Tuning a minibinder against uridine phosphorylase

The surface that this binder covers on uridine phosphorylase, from an unclassified Streptococcus, is a largely hydrophobic patch with an exposed strand running between helices. The binder is a 66-residue miniprotein. All structures and binding effects described here were computed, and none was measured.

Target sequence: MIGIGAPMAVGLLEELKARGFKNVIILGSCGVLDQSIQADKMILPSSALRDEGTSYHYAPASDEIAYDETLLLTMEEALNKSGIEHIRTRAWTTDAFYRETPDKVKCRLAVGAQVVDMEASAIMAWSQFRQAKVYQFFYTADYVDHHNRT

Starting binder: MKKKNVFVLDLDDDKEEEISLEELDKIKDDDFKVVVVFGDKLPEKSKLFIRNLGPKKVVFINYRYF

Here is the predicted structure of the unmutated complex.
Amino acid sequence: MIGIGAPMAVGLLEELKARGFKNVIILGSCGVLDQSIQADKMILPSSALRDEGTSYHYAPASDEIAYDETLLLTMEEALNKSGIEHIRTRAWTTDAFYRETPDKVKCRLAVGAQVVDMEASAIMAWSQFRQAKVYQFFYTADYVDHHNRT
Amino acid sequence: MKKKNVFVLDLDDDKEEEISLEELDKIKDDDFKVVVVFGDKLPEKSKLFIRNLGPKKVVFINYRYF
């Protein structure tokens, strides 16, 4: 899993907004929690479990935050036109990726999170707060393992 | 943002040109979209669907080495 973390992602978005950019595309990677997910599909985070602190500065407290459905549909149209297969899934967004223990993974799978990342819930919260469009895509980084993270 | 790792990328001919922050400030949003990649480079199949979101050219930011 490759990520920059929620605080840095939101800081970048603030800088881009201050420079006048209204439309941002974030292409990140995610870790796969559910073994049934095919590694070659594009991942769209339909919602994110908020296991990080940054989003709480931008959206009211909740366990989960939903992605804008209109943006999801726009992204799906672009993927479909390109012949690229994708799935929508709940993401688990964490700021403690070395603490992805077997027990935590089991709990997150039980509530339907199929992928893990480091930014999605904070990006969603920031987007809602600033009323700014952010298009988020994940690829599974084609078997990114622990070595690539370090 | 720092001066490093900011590029204008033409998605049709895959030509990259590094730009400064001063040059970035001159780019109007209507001319470009900003693509941020958490990684080393923009994957090839991603270029296709990004073009289907509209732009021929993008400001590309590689945000891994900071």

At the start, binder V34, V36 and F38 lay along the target strand, making backbone hydrogen bonds with target I25 and L27. The binder's first helix met target R19 and F21, and its second covered the region around target A78 and F137. Each trial mutated the reference, meaning the best design so far. Mutated positions always belong to the binder.

1. Changing L to M at position 24, I to T at 27 and L to V at 53 was predicted to destabilize binding. The variant could not be placed reliably on the target. Binder L24 and I27 had rested against target F21, while L53 had reached from the second helix to target I25, T74, A78 and F137. Polar threonine and shorter valine may cover these surfaces less well.

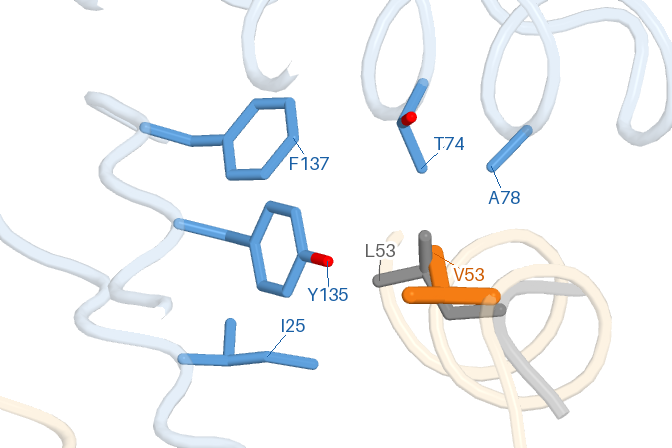
L to V at position 53 near target I25, A78 and F137, with the old side chain gray, the new one orange and target residues blue. These views use one predicted model apiece and draw its polar contacts as dashes; the description keeps to bonds found in a majority of the models.

2. Next to the reference, a variant with V to Y at position 35, L to Y at 48 and Y to W at 63 was predicted to bind far worse. The old side chains had contacted target I25, S82 and the I4/M8/L12 cluster, respectively. All three replacements were bulkier, so crowding is plausible, but no dependable model of the complex emerged.

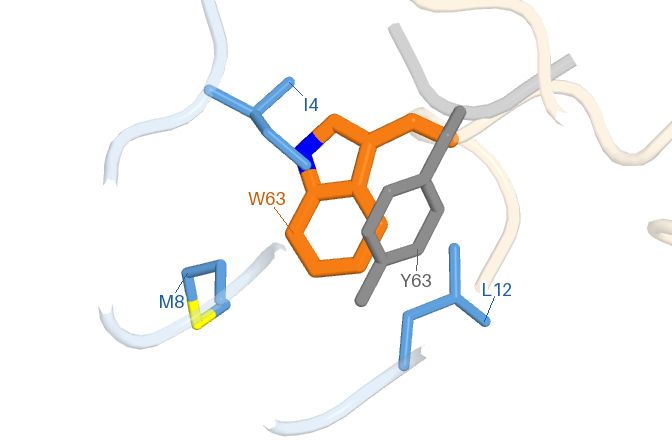
Y to W at position 63, with target I4, M8 and L12.

3. With K to L at position 2 and L to M at 24, predicted affinity probably rose above the reference. Lysine in the first strand had lacked a consistent partner, whereas leucine lay against target E15 and hydrogen-bonded to it through the backbone. Flexible, nonpolar methionine kept the contact with target F21. The new contact suggests a role for leucine, though the mutations were not separated. Both were carried forward.

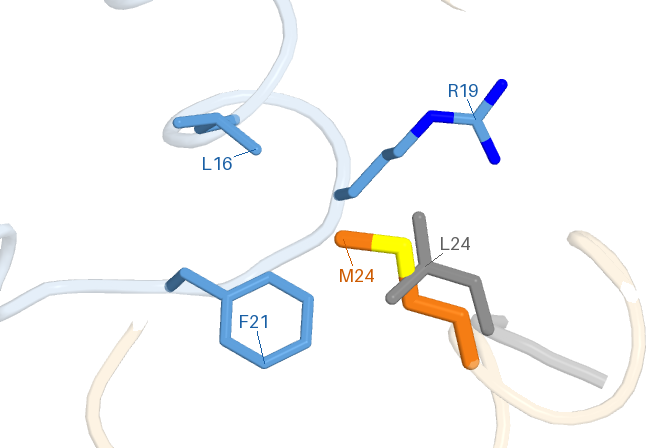
L to M at position 24, with target L16, R19 and F21.

4. The bottom line on V to L at position 35, L to F at 53 and I to F at 61 was poorer predicted binding. The larger side chains added or firmed up contacts with target L27, Y135 and L16, respectively. However, binder I50 lost target I25 and binder N52 lost target A78, so the added bulk may have unsettled the second helix.

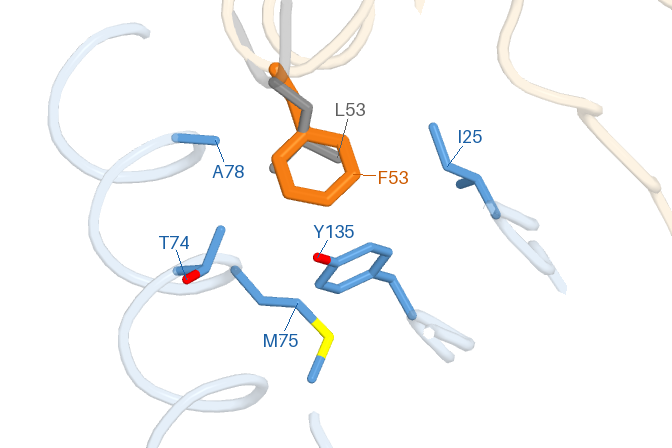
L to F at position 53, with target I25, T74, A78 and Y135.

5. Between the reference and a variant with L to R at position 42 and F to H at 49, the better predicted binder was the reference, by far. Binder F49 had nestled among target M75, A78, L79 and F137, whereas histidine only grazed target S82 and I84. Its smaller, polar ring probably suits that greasy hollow poorly. Arginine also gave up a faint loop contact with target L27.

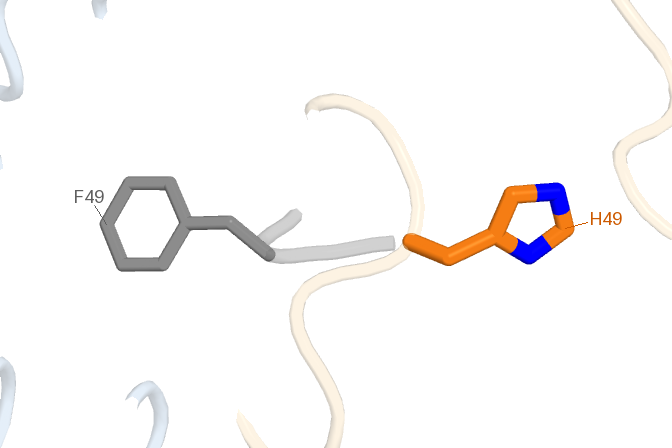
F to H at position 49, with the old binder laid onto the new pose and no target residue near enough to draw.

6. Mutating F to R at position 38 and L to R at 53 was strongly destabilizing for predicted binding, and the binder's placement became uncertain. Binder F38 had fitted against target I4, I26, G28 and E119, and L53 against I25, T74 and A78. Putting charges into two mostly nonpolar sites was probably costly, even with acidic E119 nearby.

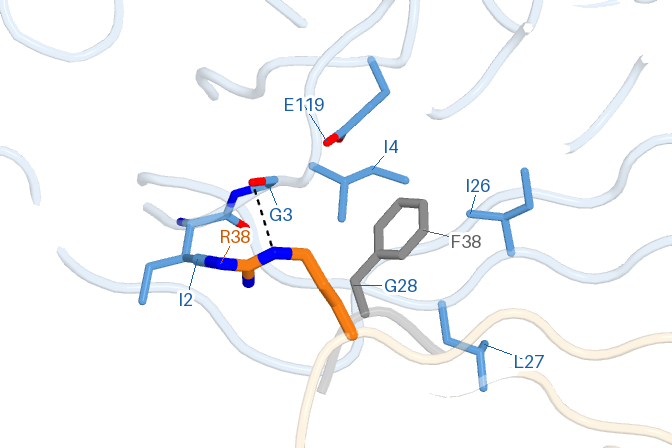
F to R at position 38, with target I4, I26, G28 and E119.

7. Compared with the reference, L to K at position 2, M to L at 24 and Y to W at 63 gave a variant expected to bind worse. The first two mutations restored the starting residues, and position 2 lost its hold on target E15, despite lysine's opposite charge. Leucine still met target F21, and tryptophan, like tyrosine, met target I4.

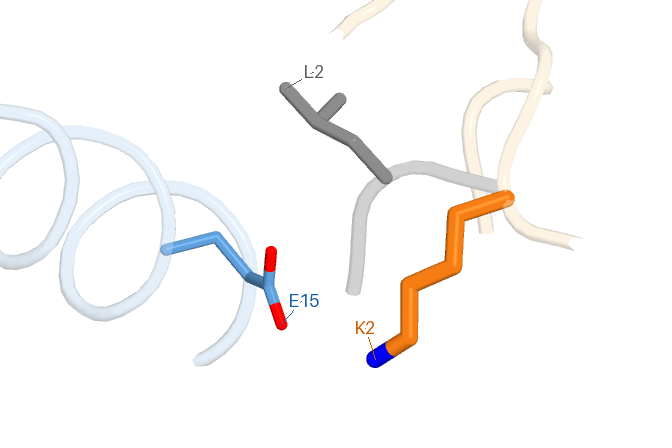
L to K at position 2 near target E15, with the old binder laid onto the new pose.

8. After M to V at position 1, L to R at 2 and M to L at 24, modelled affinity probably sank below the reference. Binder M1 had stretched across target M8, G11 and L12, and short valine kept none of these contacts. Arginine reached target M8, but both backbone hydrogen bonds to target E15 disappeared. The binder's tip seems to have loosened, while position 24 stayed on target F21.

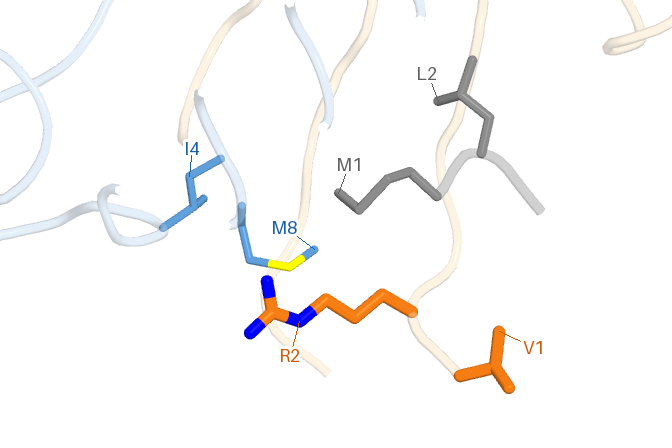
L to R at position 2 and M to V at 1 near target I4 and M8, with the old binder laid onto the new pose.

9. I to V at position 27 and V to L at 36 added up to poorer predicted binding. Valine lost a marginal loop contact with target F21. In the pairing strand, leucine kept the backbone hydrogen bonds but traded target L12 for L16, V24 and I26. Those contacts alone do not explain the decline.

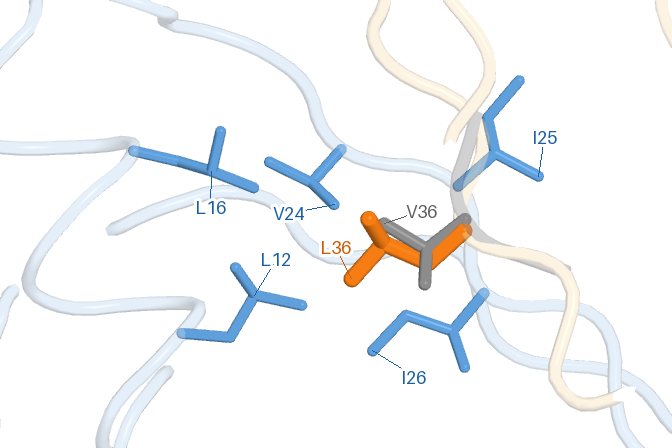
V to L at position 36, with target L12, L16, V24 and I26.

10. Set against a variant with D to S at position 25, F to L at 49 and F to N at 66, the reference was the better predicted binder. Neutral serine could not keep the salt bridge to target R19, and polar asparagine left target I4. Leucine stayed in the hollow by target A78, L79 and F137. Any of the three could have contributed.

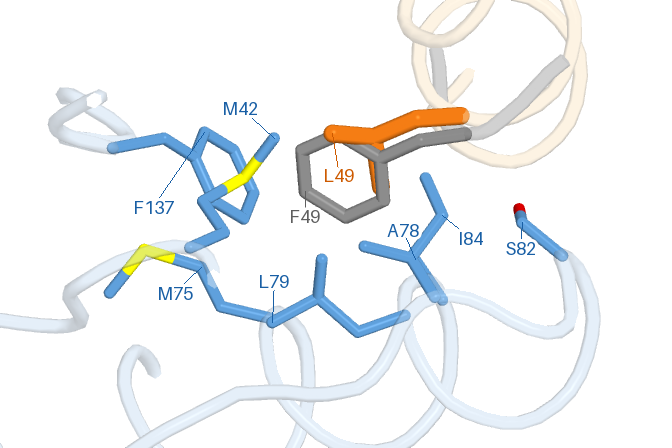
F to L at position 49, with target A78, L79, I84 and F137.

11. Changing K to F at position 33, V to Q at 34 and V to M at 35 destabilized binding in the model. These pairing-strand positions kept their partners, and methionine added target L27, although binder P43 lost that residue. One possible cost was placing glutamine's polar amide against nonpolar target L16 and F21.

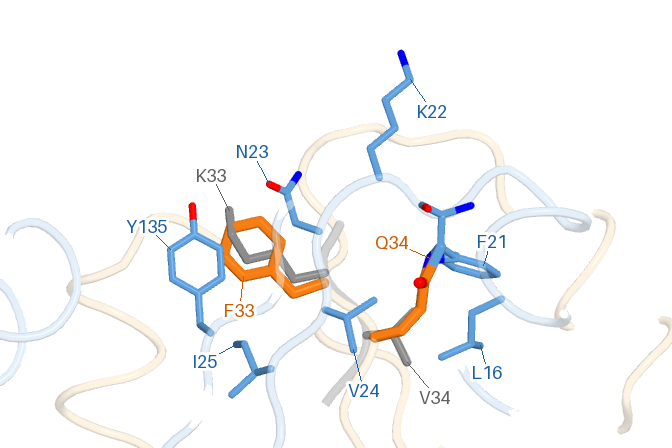
V to Q at position 34 and K to F at 33, with target L16, F21, N23 and I25.

12. Relative to the reference, a variant with L to R at position 2, V to T at 34 and V to W at 36 was computed to bind far worse. Arginine lost target E15. Threonine lost target L16 and F21, along with the backbone bond to N23. Tryptophan reached target A9, L12 and I26, and the whole binder shifted, perhaps to accommodate its large ring.

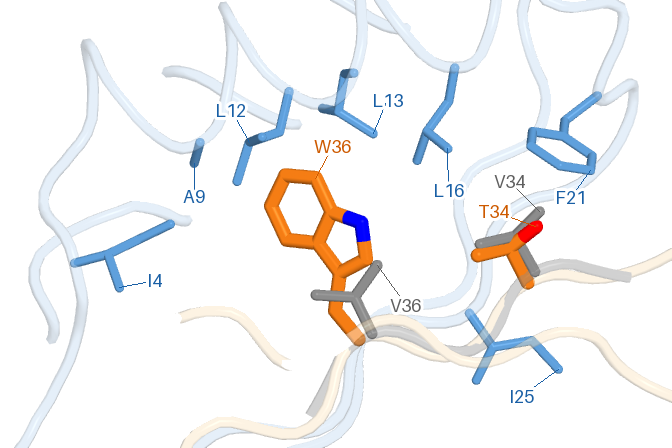
V to W at position 36 and V to T at 34, with target A9, L12, L16 and F21.

13. With L to F at position 21, F to T at 32 and K to T at 33, affinity probably climbed above the reference in the prediction. Leucine in the first helix had only brushed target R19, whereas phenylalanine spread across target L12, E15 and R19. Binder T32 gained a contact with target F21, and T33 kept target I25 while releasing N23. Broader coverage of the target helix may have helped, but no mutation was tested alone. All three were carried forward.

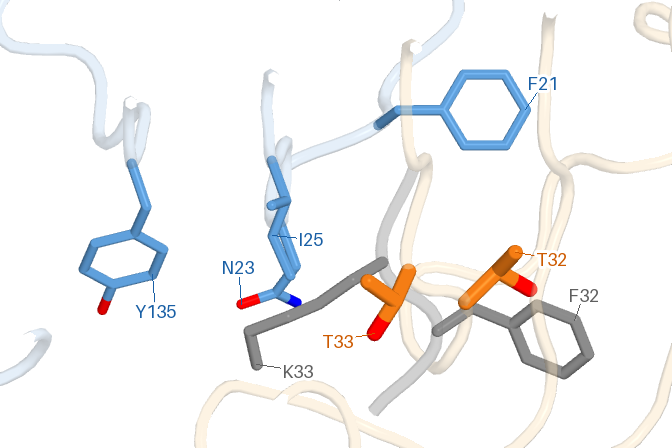
K to T at position 33 and F to T at 32, with target F21, N23 and I25.

14. The upshot of F to P at position 38 and F to L at 49 was much poorer predicted binding. Proline lost the ring's contacts with target I4, I26, G28 and E119. It also lacks a backbone amide hydrogen, which may explain the missing hydrogen bond to target L27. Leucine no longer reached target L27 or M42, as F49 had in this reference.

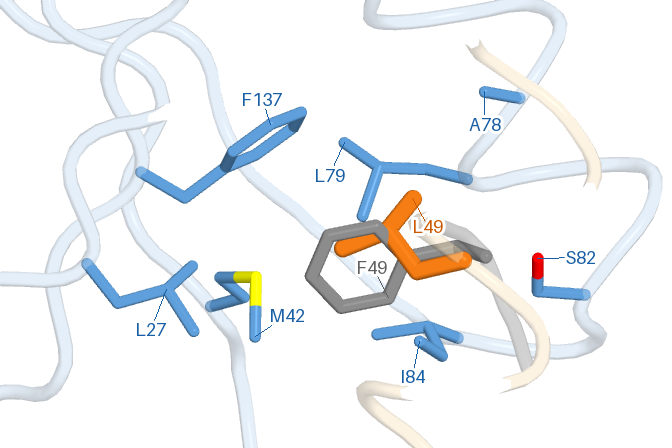
F to L at position 49, with target L27, M42, L79 and F137.

15. Of the reference and a variant with N to R at position 5 and F to L at 49, the model preferred the reference. Neither residue at position 5 engaged the target consistently. Leucine gained a backbone hydrogen bond to target S82 but again lost target L27 and M42. This suggests that the aromatic ring fills the hollow better, although an indirect effect of arginine remains possible.

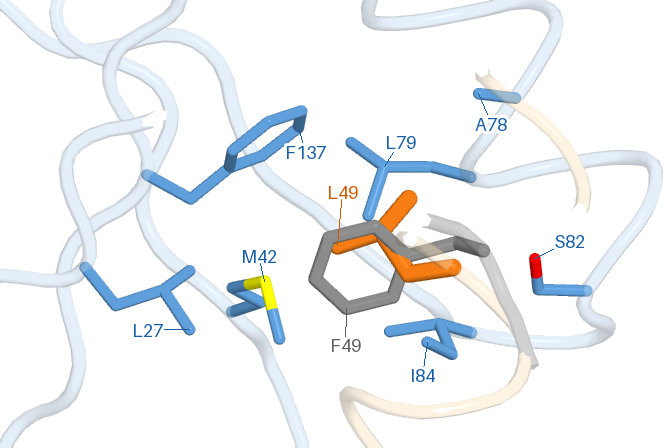
F to L at position 49, with target L27, M42, S82 and F137.

16. Mutating K to E at position 41 and L to N at 48 was predicted to destabilize binding severely. The loop's light contact with target Y139 vanished, as did the backbone hydrogen bond from position 48 to target S82. Binder F49 also lost target L27. Asparagine favors helices less than leucine and may have disturbed this segment, but these modest losses do not fully explain so large a drop.

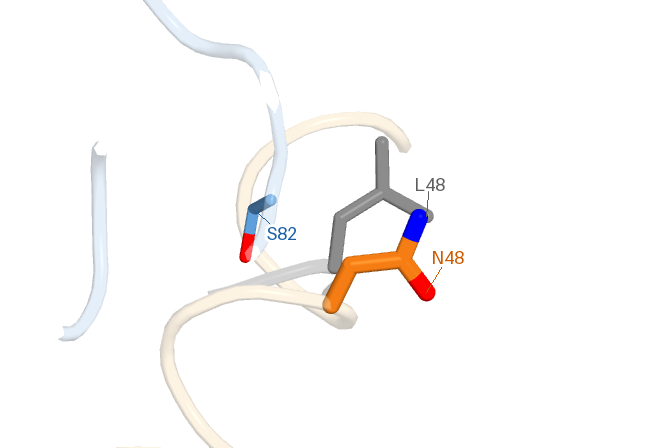
L to N at position 48, with target S82.

17. Beside the reference, a variant with V to I at position 37, K to S at 41 and F to L at 49 was expected to bind worse. Isoleucine only skimmed target L27 and Y139, where valine had sat firmly, and leucine once more missed target L27 and M42. A new backbone hydrogen bond from serine to target Y139 apparently did not compensate.

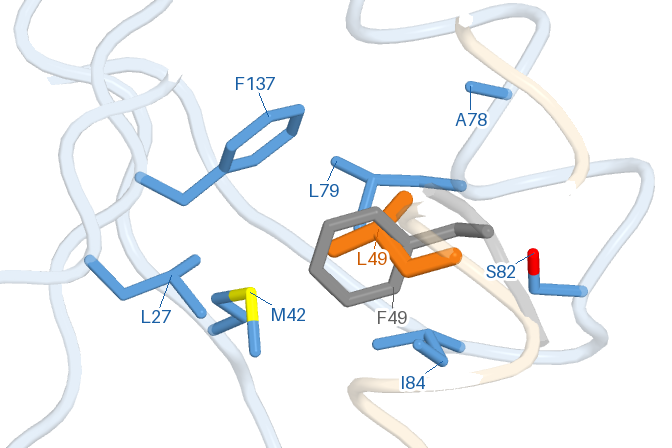
F to L at position 49, with target L27, M42, A78 and I84.

18. With L to P at position 2, F to M at 21 and L to S at 53, predicted affinity probably fell far below the reference. Binder L2 had by now settled against target I4 and M8, and proline kept only I4. Methionine retained target R19 but lost L12 and E15. Small, polar serine abandoned target I25, T74, Y135 and F137. Nonpolar coverage shrank at all three sites, a likely cause of the drop.

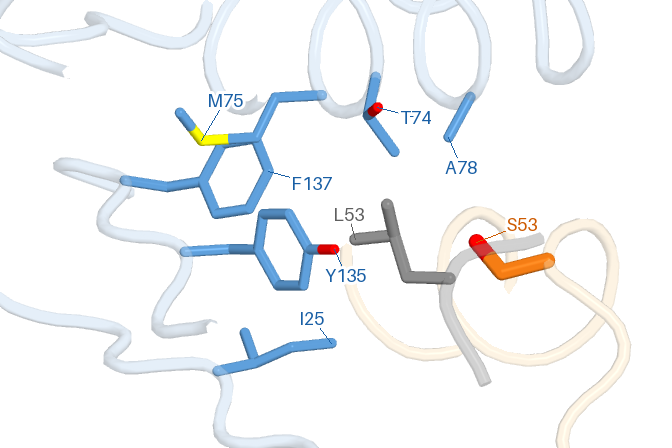
L to S at position 53, with target I25, T74, A78, Y135 and F137.

The best design overall came from trial 13. It carried K to L at position 2, L to F at 21, L to M at 24, F to T at 32 and K to T at 33. It was predicted to bind far better than the start, with a confidently modelled interface.

Final binder: MLKKNVFVLDLDDDKEEEISFEEMDKIKDDDTTVVVVFGDKLPEKSKLFIRNLGPKKVVFINYRYF

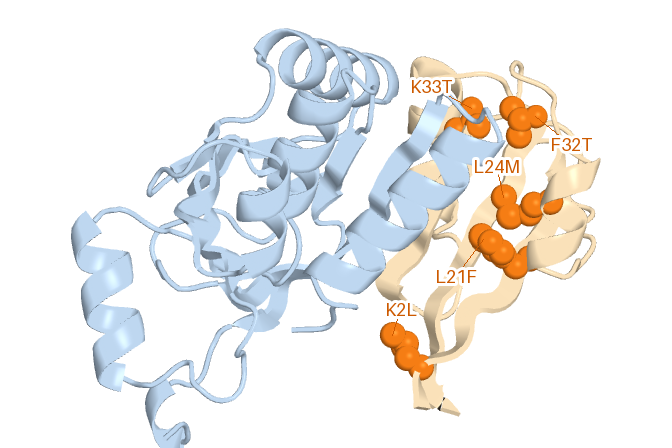
The whole final complex, with the target pale blue, the binder pale orange and side chains that differ from the start as orange spheres.

For this target, the predictions favor a binder strand paired with target N23, I25 and L27, bearing compact valines at positions 34 to 37 and phenylalanine at 38. In the second helix, they favor phenylalanine at 49 for the hollow around target L79 and F137, leucine at 48 beside target S82, and leucine at 53 over target I25 and A78. On the other flank, they favor leucine at 2, an aromatic ring at 21 across target L12, E15 and R19, and an aspartate at 25 to pair with R19. Methionine at 24 and threonines at 32 and 33 complete the preferred design near target F21 and I25.

The predictions argue against polar or charged side chains at 34, 38, 49 and 53, proline or extra bulk in the pairing strand, and a smaller side chain at 49. Because mutations were always tested in groups, each of these preferences is an inference.